Biochemist: What is the target?

Structural biologist: A DUF732 domain-containing protein from an unclassified Arthrobacter, possibly just one domain of it. The site is mostly helical, with adjoining loops, and largely polar.

Biochemist: Here is the target sequence: MKKLTASLAALTILLATGCSSSPKAEAPPASTAAAASTIPKPDAAQETNLRSELAKINPLFDNEKSVDNSRNQCSSILGESPDDKLITSAKTRFTGGQVTSVSDVEAQQIIDVIKANGFCKA

And the starting 91-residue minibinder: QQQLQQQLQQQFQQQLREYREDNMKNNPKVIRRILKQQGLGGISEEEFEKIVEAQTQEQVEVMYENLKEQYQNKFKKEMKKMKKQGKKGKQ

The two are predicted to dock like this:
């Protein structure tokens, strides 16, 4: 019944929100690493190949963020999203930073690279 | 300036909510297939829902960082354009 301390921390966070709001308050999800193993992750060799193939589409994709985005795109591929939704999601996920836009052709190429990599299987 | 930031924050939050909803719809299908292939298709519905929620939260956290960067960059670009257009407008 004495949860005022937790409630005050939550209120402070809600009232002070101008910043990124949450990742460190989620210290309990340190075991989230186990849950993260449900959606496939590339191993080191797969990651190297993935970044190399993505860089052929756009050199700006050769980074760890693109690997994270590829993993999330893989969940849409494995979920059998319709092709138009796969294109839209790839464009959204891979637009950012210095990449100002992703065309439909580039999005399809990204999807094909992810499908071919071998990490994205279930 | 403040109105632009508020509009972009609203768009950012809306896009993040839609992303979460899309993953909550998609993830049960994907996770059920993966668990079945791993021989874990017999877990309880309660445990299955926890796995779906944990995976969705991880995906939302990754997208949050991507969208935050996209919207910060968009805000900076819009402010730059307004300053340049203001200077050109004087001529």
């Amino acid at each position: 019944m004495k949860k005022l301390t937790a409630s005050l921390a939550a209120l402070t966070i809600l009232l002070a929100t101008g910043c990124s709001s949450s990742p460190k308050a989620e210290a309990p999800p340190a075991s989230t690493a186990a849950a993260a193993s449900t959606i496939p992750k590339p191993d080191a060799a797969q990651e190297t190949n993935l970044r190399s193939e993505l860089a052929k589409i756009n050199p700006l994709f050769d980074n760890e963020k693109s690997v994270d985005n590829s993993r999330n795109q893989c969940s849409s591929i494995l979920g059998e999203s319709p092709d138009d939704k796969l294109i839209t999601s790839a464009k959204t996920r891979f637009t950012g930073g210095q990449v100002t836009s992703v065309s439909d052709v580039e999005a399809q190429q990204i999807i094909d690279v992810i499908k071919a990599n071998g990490f994205c299987k279930a | 300036q403040q109105q632009l930031q508020q509009q972009l924050q609203q768009q950012f939050q809306q896009q993040l909510r839609e992303y979460r909803e899309d993953n909550m719809k998609n993830n049960p299908k994907v996770i059920r297939r993966i668990l079945k292939q791993q021989g874990l298709g017999g877990i309880s519905e309660e445990e299955f829902e926890k796995i779906v929620e944990a995976q969705t939260q991880e995906q939302v956290e990754v997208m949050y960082e991507n969208l935050k960067e996209q919207y910060q960059n968009k805000f900076k670009k819009e402010m730059k354009k307004m300053k340049k257009q203001g200077k050109k407008g004087k001529q």

Where does the evidence come from?

Structural biologist: All structures and binding effects here are computed from modelled interfaces, not measured. The binder meets the target through two helices.

Biochemist: What does Q70T do, in the binder's second helix?

Structural biologist: It comes out far ahead in the prediction. Q70 hydrogen-bonds to the backbone of target T92 and T95. Threonine bonds to the backbone of target G97 instead, and the pose shifts, bringing binder E69 against that glycine. A shorter polar side chain may let this loop sit closer. Q70T is kept.

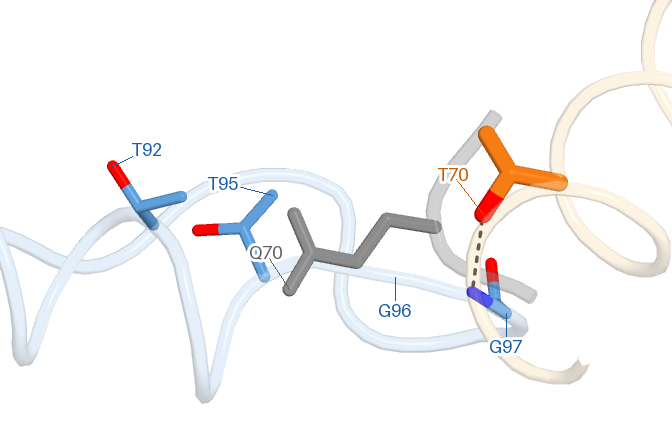
Q70T beside target T92, T95 and G97, with the old side chain gray, the new one orange and target residues blue. Each close-up shows one of several predicted models, with close polar atoms joined by dashes; the text follows the consensus of the predictions, so the two can differ.

Biochemist: And Q1Y, at the binder's N-terminus?

Structural biologist: Predicted binding is weaker than for the best design so far. Neither residue makes lasting contact with the target, so although the pose moves, the contacts leave this unexplained.

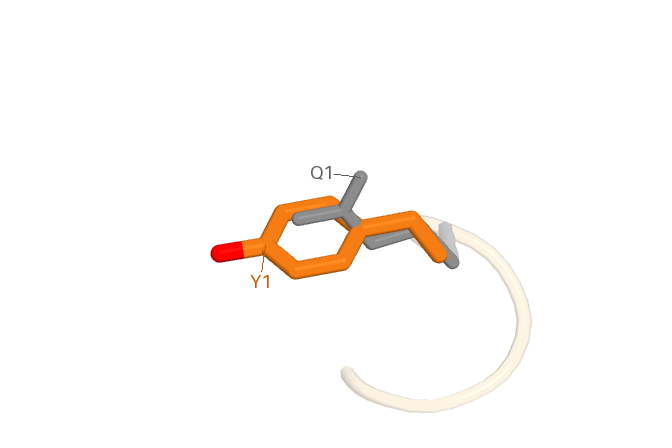
Q1Y, with the old binder overlaid on the new pose and no target residue close enough to draw.

Biochemist: What about L16H+I34H+Y64W?

Structural biologist: The modelled interaction gets much weaker, with no reliable placement of the binder. Previously, I34 in the first helix lies against target I39, Y64 touches target L15, and L16 has no stable partner. Histidine may suit the greasy I39 poorly, but any of the mutations could be responsible.

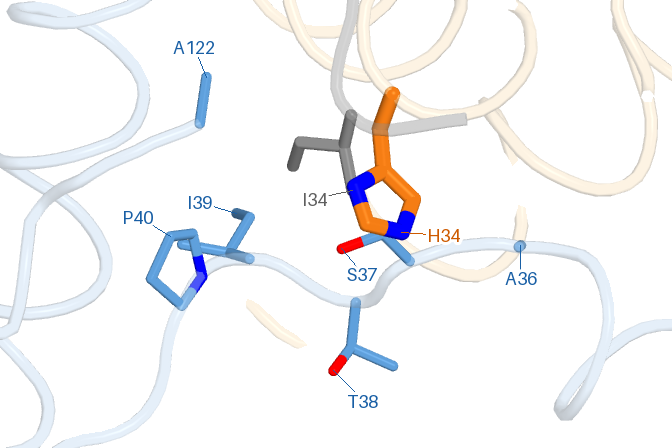
I34H near target S37, I39 and A122.

Biochemist: How does Q13D+Q59N+F75Y fare?

Structural biologist: It falls far behind in the prediction, and its pose is uncertain. Of these binder residues, only Q59 consistently engages the target, resting on N72 and hydrogen-bonding to S75. Asparagine might be too short for that, though it isn't tested alone.

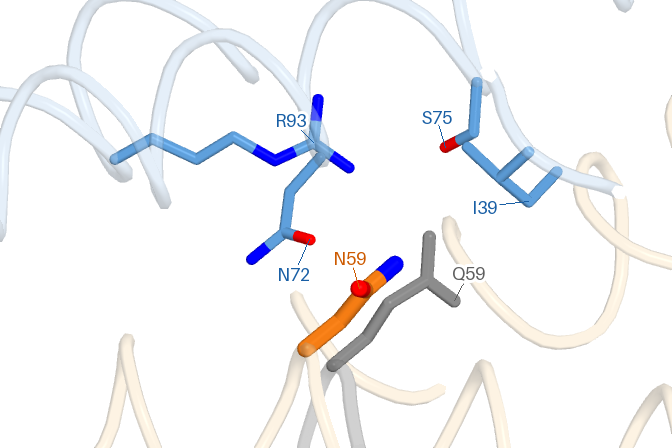
Q59N near target N72 and S75.

Biochemist: What happens with M63D?

Structural biologist: Predicted binding weakens. Methionine lies against target T92 and R93, whereas aspartate forms a salt bridge with R93 and a hydrogen bond with target N72. But the binder shifts: its Y19 loses a hydrogen bond to R93, and its I34 leaves target I39. Those losses may outweigh the charge pairing. The best design so far still carries only Q70T.

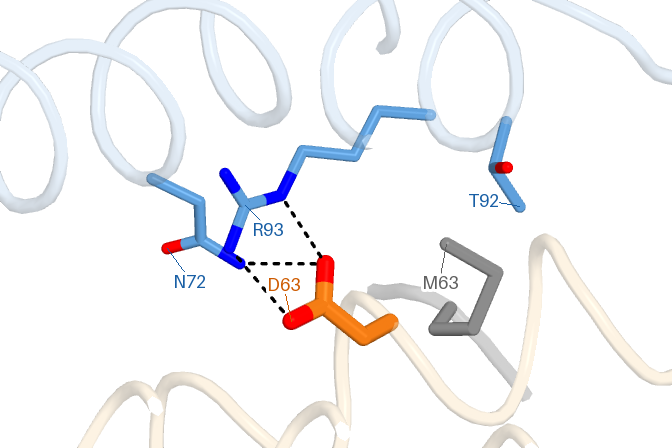
M63D among target N72, T92 and R93.

Biochemist: And E47K+E58L+E65A?

Structural biologist: This mutant comes out far behind in the prediction, without a dependable pose. Binder E58 loses its ability to pair with target R71, while binder E47 and E65 have little or no contact to lose. Removing so much negative charge may matter, but the contributions can't be separated.

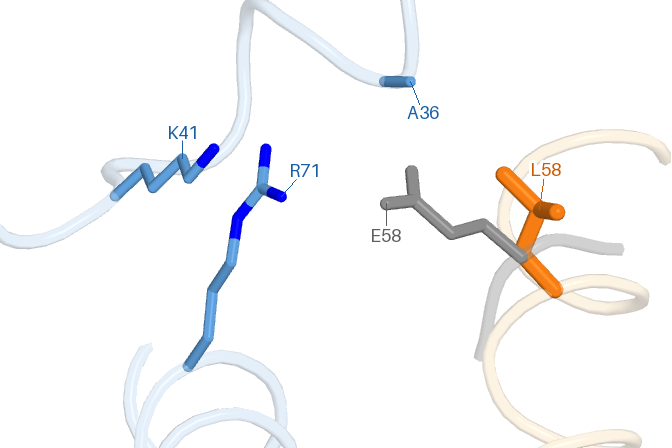
E58L near target A36, K41 and R71.

Biochemist: What does R33Q+I34L+E65P do?

Structural biologist: Predicted binding is about the same. Binder R33 gives up its hydrogen bond to the backbone of target L78, and the glutamine rests on target A122. Binder L34 trades target I39 for S37 and A122. The proline, which ordinarily strains a helix, makes no steady contact. The shifted pose seems to exchange comparable contacts, and these mutations are not kept.

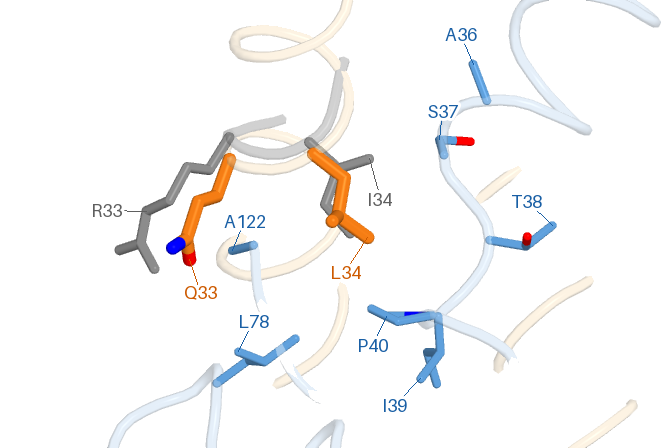
I34L and R33Q near target S37, I39, L78 and A122, with the old binder overlaid on the new pose.

Biochemist: What about Y19M+Q59E+M63D?

Structural biologist: The modelled interaction gets stronger. Binder Y19, which touches and hydrogen-bonds to target R93, becomes a methionine lying across T92 and R93. Binder E59 keeps the glutamine's contacts with target N72 and S75, adding a backbone hydrogen bond with N72. Binder D63 again engages N72 and R93. Since M63D alone is unfavorable, context matters; perhaps flexible methionine accommodates the shifted pose better than tyrosine. All three mutations are carried forward.

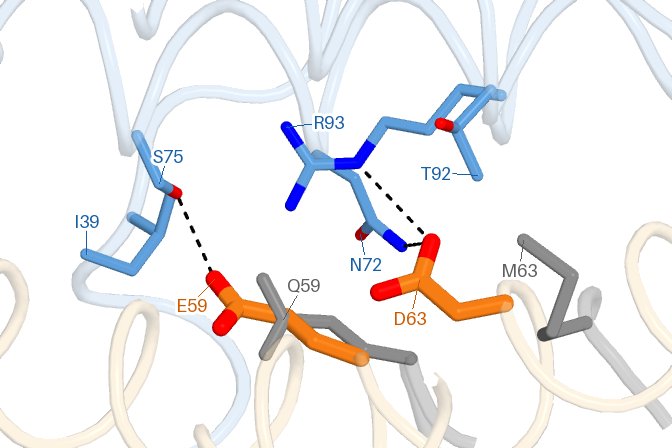
Q59E and M63D beside target N72, S75 and R93.

Biochemist: And Q15H, in the first helix?

Structural biologist: It comes out ahead in the prediction. Glutamine hydrogen-bonds to target T92, whereas histidine lays its ring against it. A flat, fairly rigid side chain may cover that threonine better. Q15H joins the best design so far.

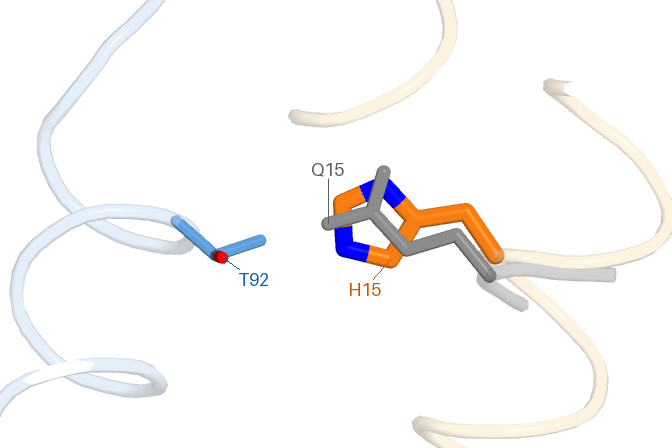
Q15H beside target T92.

Biochemist: What does D22E change?

Structural biologist: Predicted binding hardly moves. Both acids form a salt bridge with target K85. The longer glutamate also hydrogen-bonds to target S81, but binder K25 now sits near K85, and repulsion may cancel the gain. Aspartate stays.

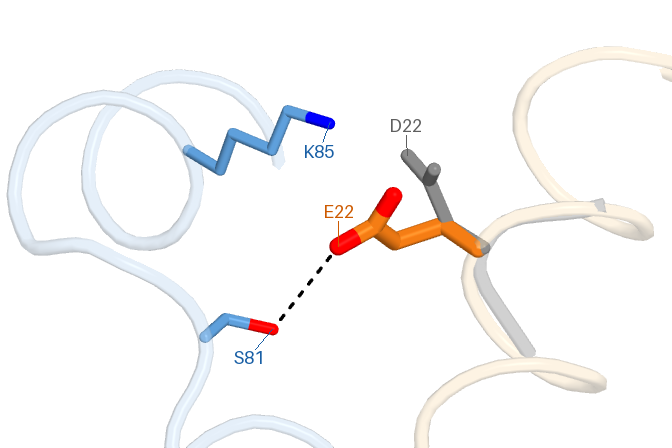
D22E beside target S81 and K85.

Biochemist: How about E59L+V62T+E69I?

Structural biologist: Here the modelled interaction gets weaker. Binder L59 touches target I39, R71 and N72 but cannot make the side-chain hydrogen bond to S75. Binder T62 keeps target N72 and loses D68. Binder I69 still touches target G96, without the glutamate's salt bridge to K65 or bond to G97. Added nonpolar contact apparently fails to repay the lost polar pairings, though no single mutation can be blamed.

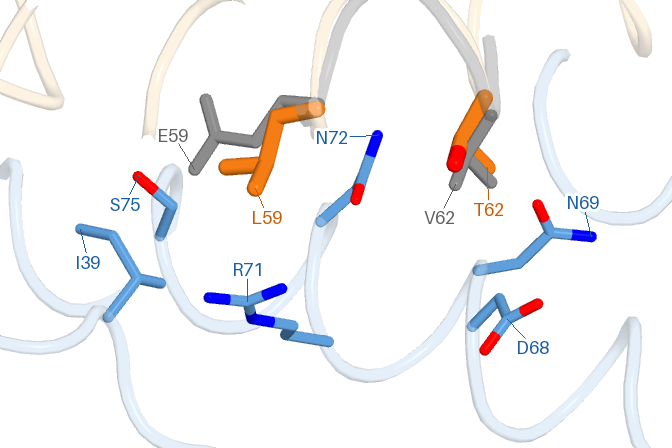
E59L and V62T near target D68, R71, N72 and S75.

Biochemist: And D63W?

Structural biologist: Predicted binding is far weaker, and the binder finds no convincing position. Aspartate links target N72 and R93. Tryptophan has no charge to offer the arginine and is probably too bulky for that space.

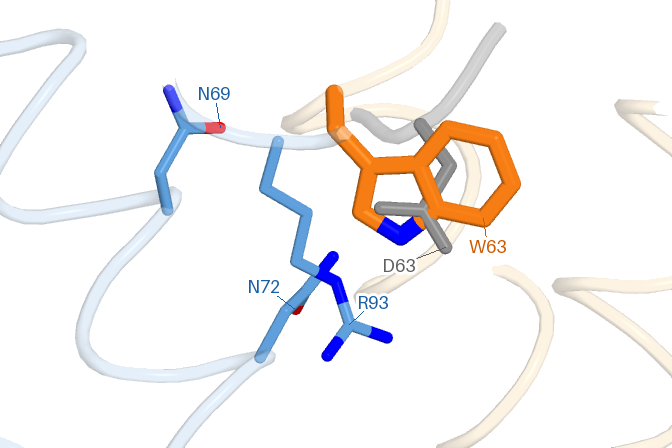
D63W near target N69, N72 and R93, with the mutant overlaid on the earlier pose.

Biochemist: What happens with R33N+L35Y+L40F?

Structural biologist: It comes out behind in the prediction. Binder R33 reaches the backbone of target L78 and rests on A122, but asparagine only grazes A122. Binder position 35 moves from target S37 to T38, position 40 loses target A33, and binder I34 leaves target I39. This end of the interface seems to loosen, with the cause unresolved.

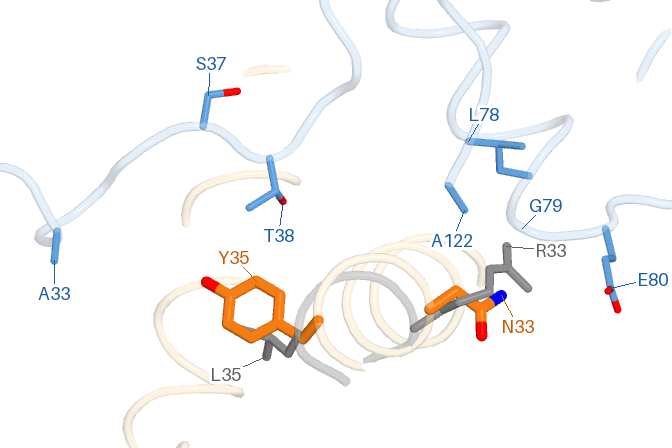
R33N and L35Y near target S37, T38, L78 and A122.

Biochemist: And I31F+D63F+L67M?

Structural biologist: The modelled interaction gets much weaker, leaving no trustworthy pose. Beforehand, binder I31 only brushes target S37 and I39, and binder L67 sits on target T92. Phenylalanine at 63 removes the acid facing target R93, echoing D63W, although the other mutations may contribute.

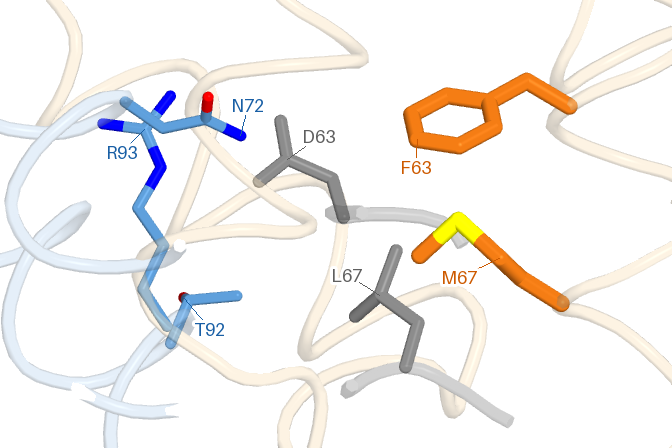
D63F and L67M near target N72, T92 and R93, with the mutant overlaid on the earlier pose.

Biochemist: What does D22E+E58K+G89P do?

Structural biologist: Predicted binding is stronger. Binder E22 keeps the salt bridge to target K85 and also lies against it. Binder K58 loses the glutamate's bridge to target R71 and merely skims S37, while loop position 89 stays off the interface. The pose shifts, settling binder D63 against target R93. D22E alone is neutral, so the gain presumably involves the other mutations, but the contacts don't say how. All three are kept.

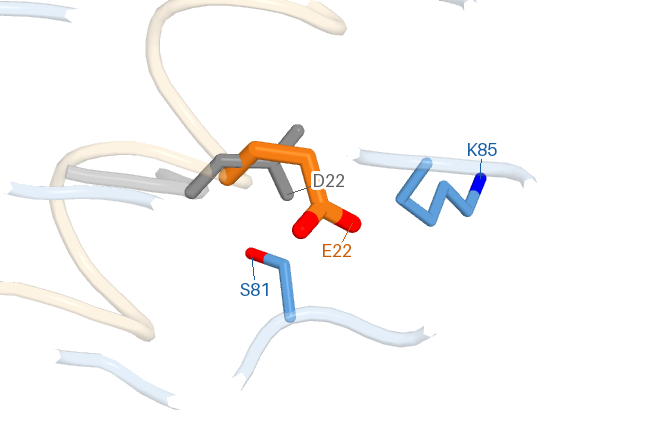
D22E next to target S81 and K85.

Biochemist: What about L67A?

Structural biologist: That mutant comes out far behind in the prediction. Leucine rests on target T92, which alanine scarcely reaches. Binder E22, Q37 and D63 also lose close packing with target K85, A122 and R93, respectively, suggesting that the leucine helps seat the whole binder.

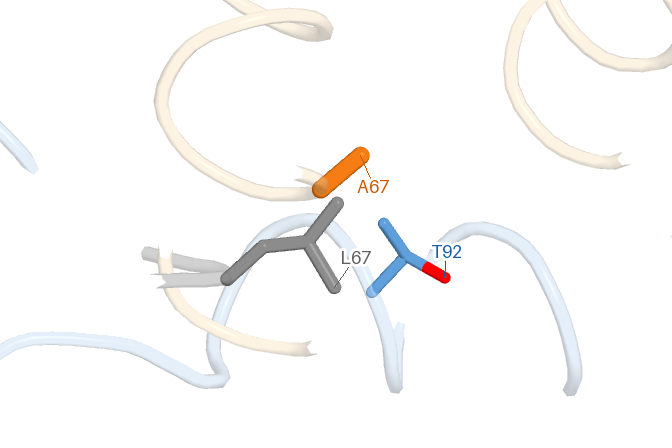
L67A beside target T92.

Biochemist: And V30M?

Structural biologist: The modelled interaction is essentially unchanged. Valine touches target L78, and methionine extends to I39 and S75 too. However, the pose moves: binder H15 leaves target T92, and binder N26 trades target G79 and S81 for S76. Gains and losses appear to balance, and valine stays.

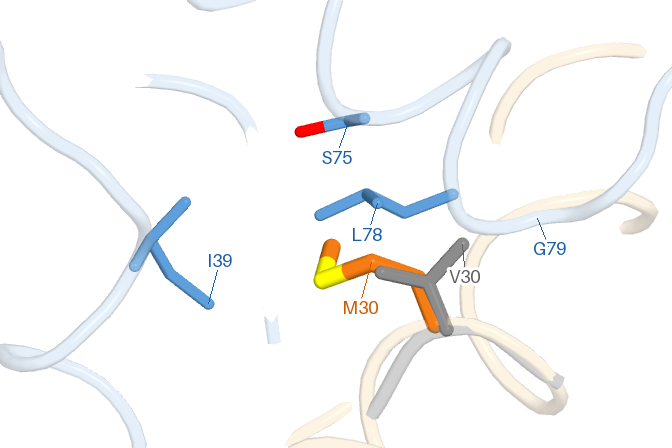
V30M near target I39, S75 and L78, with the old binder overlaid on the new pose.

Biochemist: How does E22K+R33Q+L67V fare?

Structural biologist: Predicted binding is much weaker, with no well-defined pose. Lysine puts a positive charge where binder E22 pairs with target K85. Glutamine cannot form binder R33's salt bridge with target E80, and valine shortens the side chain on target T92. Each is a plausible cause, though R33Q is tolerated in an earlier combination.

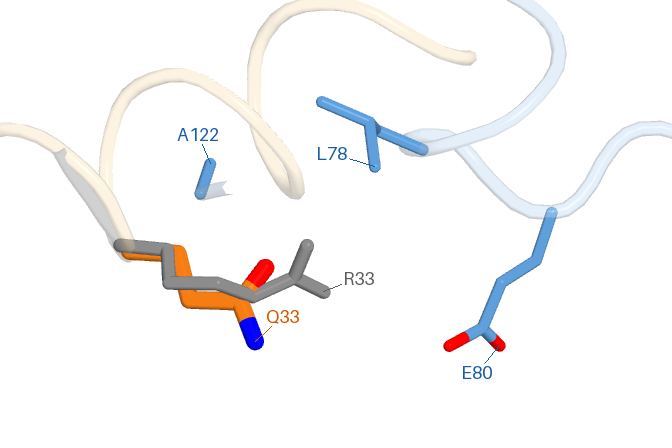
R33Q near target L78, E80 and A122, with the mutant overlaid on the earlier pose.

Biochemist: Which design is best overall?

Structural biologist: The one carrying Q15H+Y19M+D22E+E58K+Q59E+M63D+Q70T+G89P. It comes out far ahead of the start in the prediction, with a confidently modelled interface.

Its sequence is: QQQLQQQLQQQFQQHLREMREENMKNNPKVIRRILKQQGLGGISEEEFEKIVEAQTQKEVEVDYENLKETYQNKFKKEMKKMKKQGKKPKQ

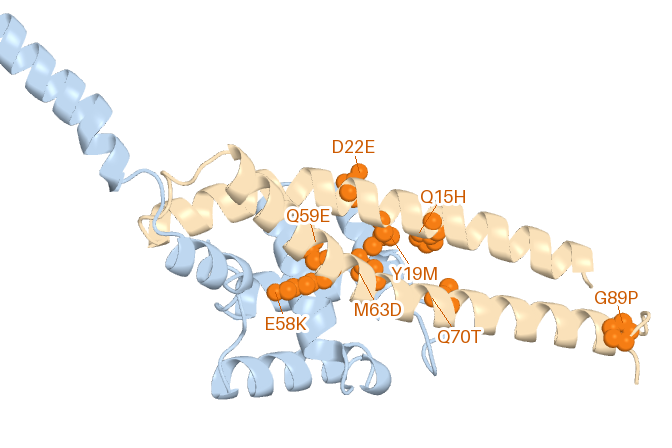
The final complex, with the target pale blue, the binder pale orange and side chains that differ from the start as orange spheres.

Biochemist: So what does this target want from a binder?

Structural biologist: The predictions favor covering target T92 and R93, with binder histidine at 15, methionine at 19 and leucine at 67. They favor a short polar threonine at binder 70, near the target's T95 to G97 loop. Acids at binder 22, 63 and 69 pair with target K85, R93 and K65, though aspartate at 63 is favored only in combination. Binder E59 engages target N72 and S75. Toward the other end, nonpolar binder residues 30 and 34 meet target L78 and I39, and binder R33 reaches target E80.

The clearest things to avoid are a bulky aromatic at binder 63 and trimming 67 to alanine. Combinations that reverse the charge at 22 or remove the acids at 59 and 69 are also disfavored. Even an attractive new contact may bring no predicted gain if it pulls the binder away from others.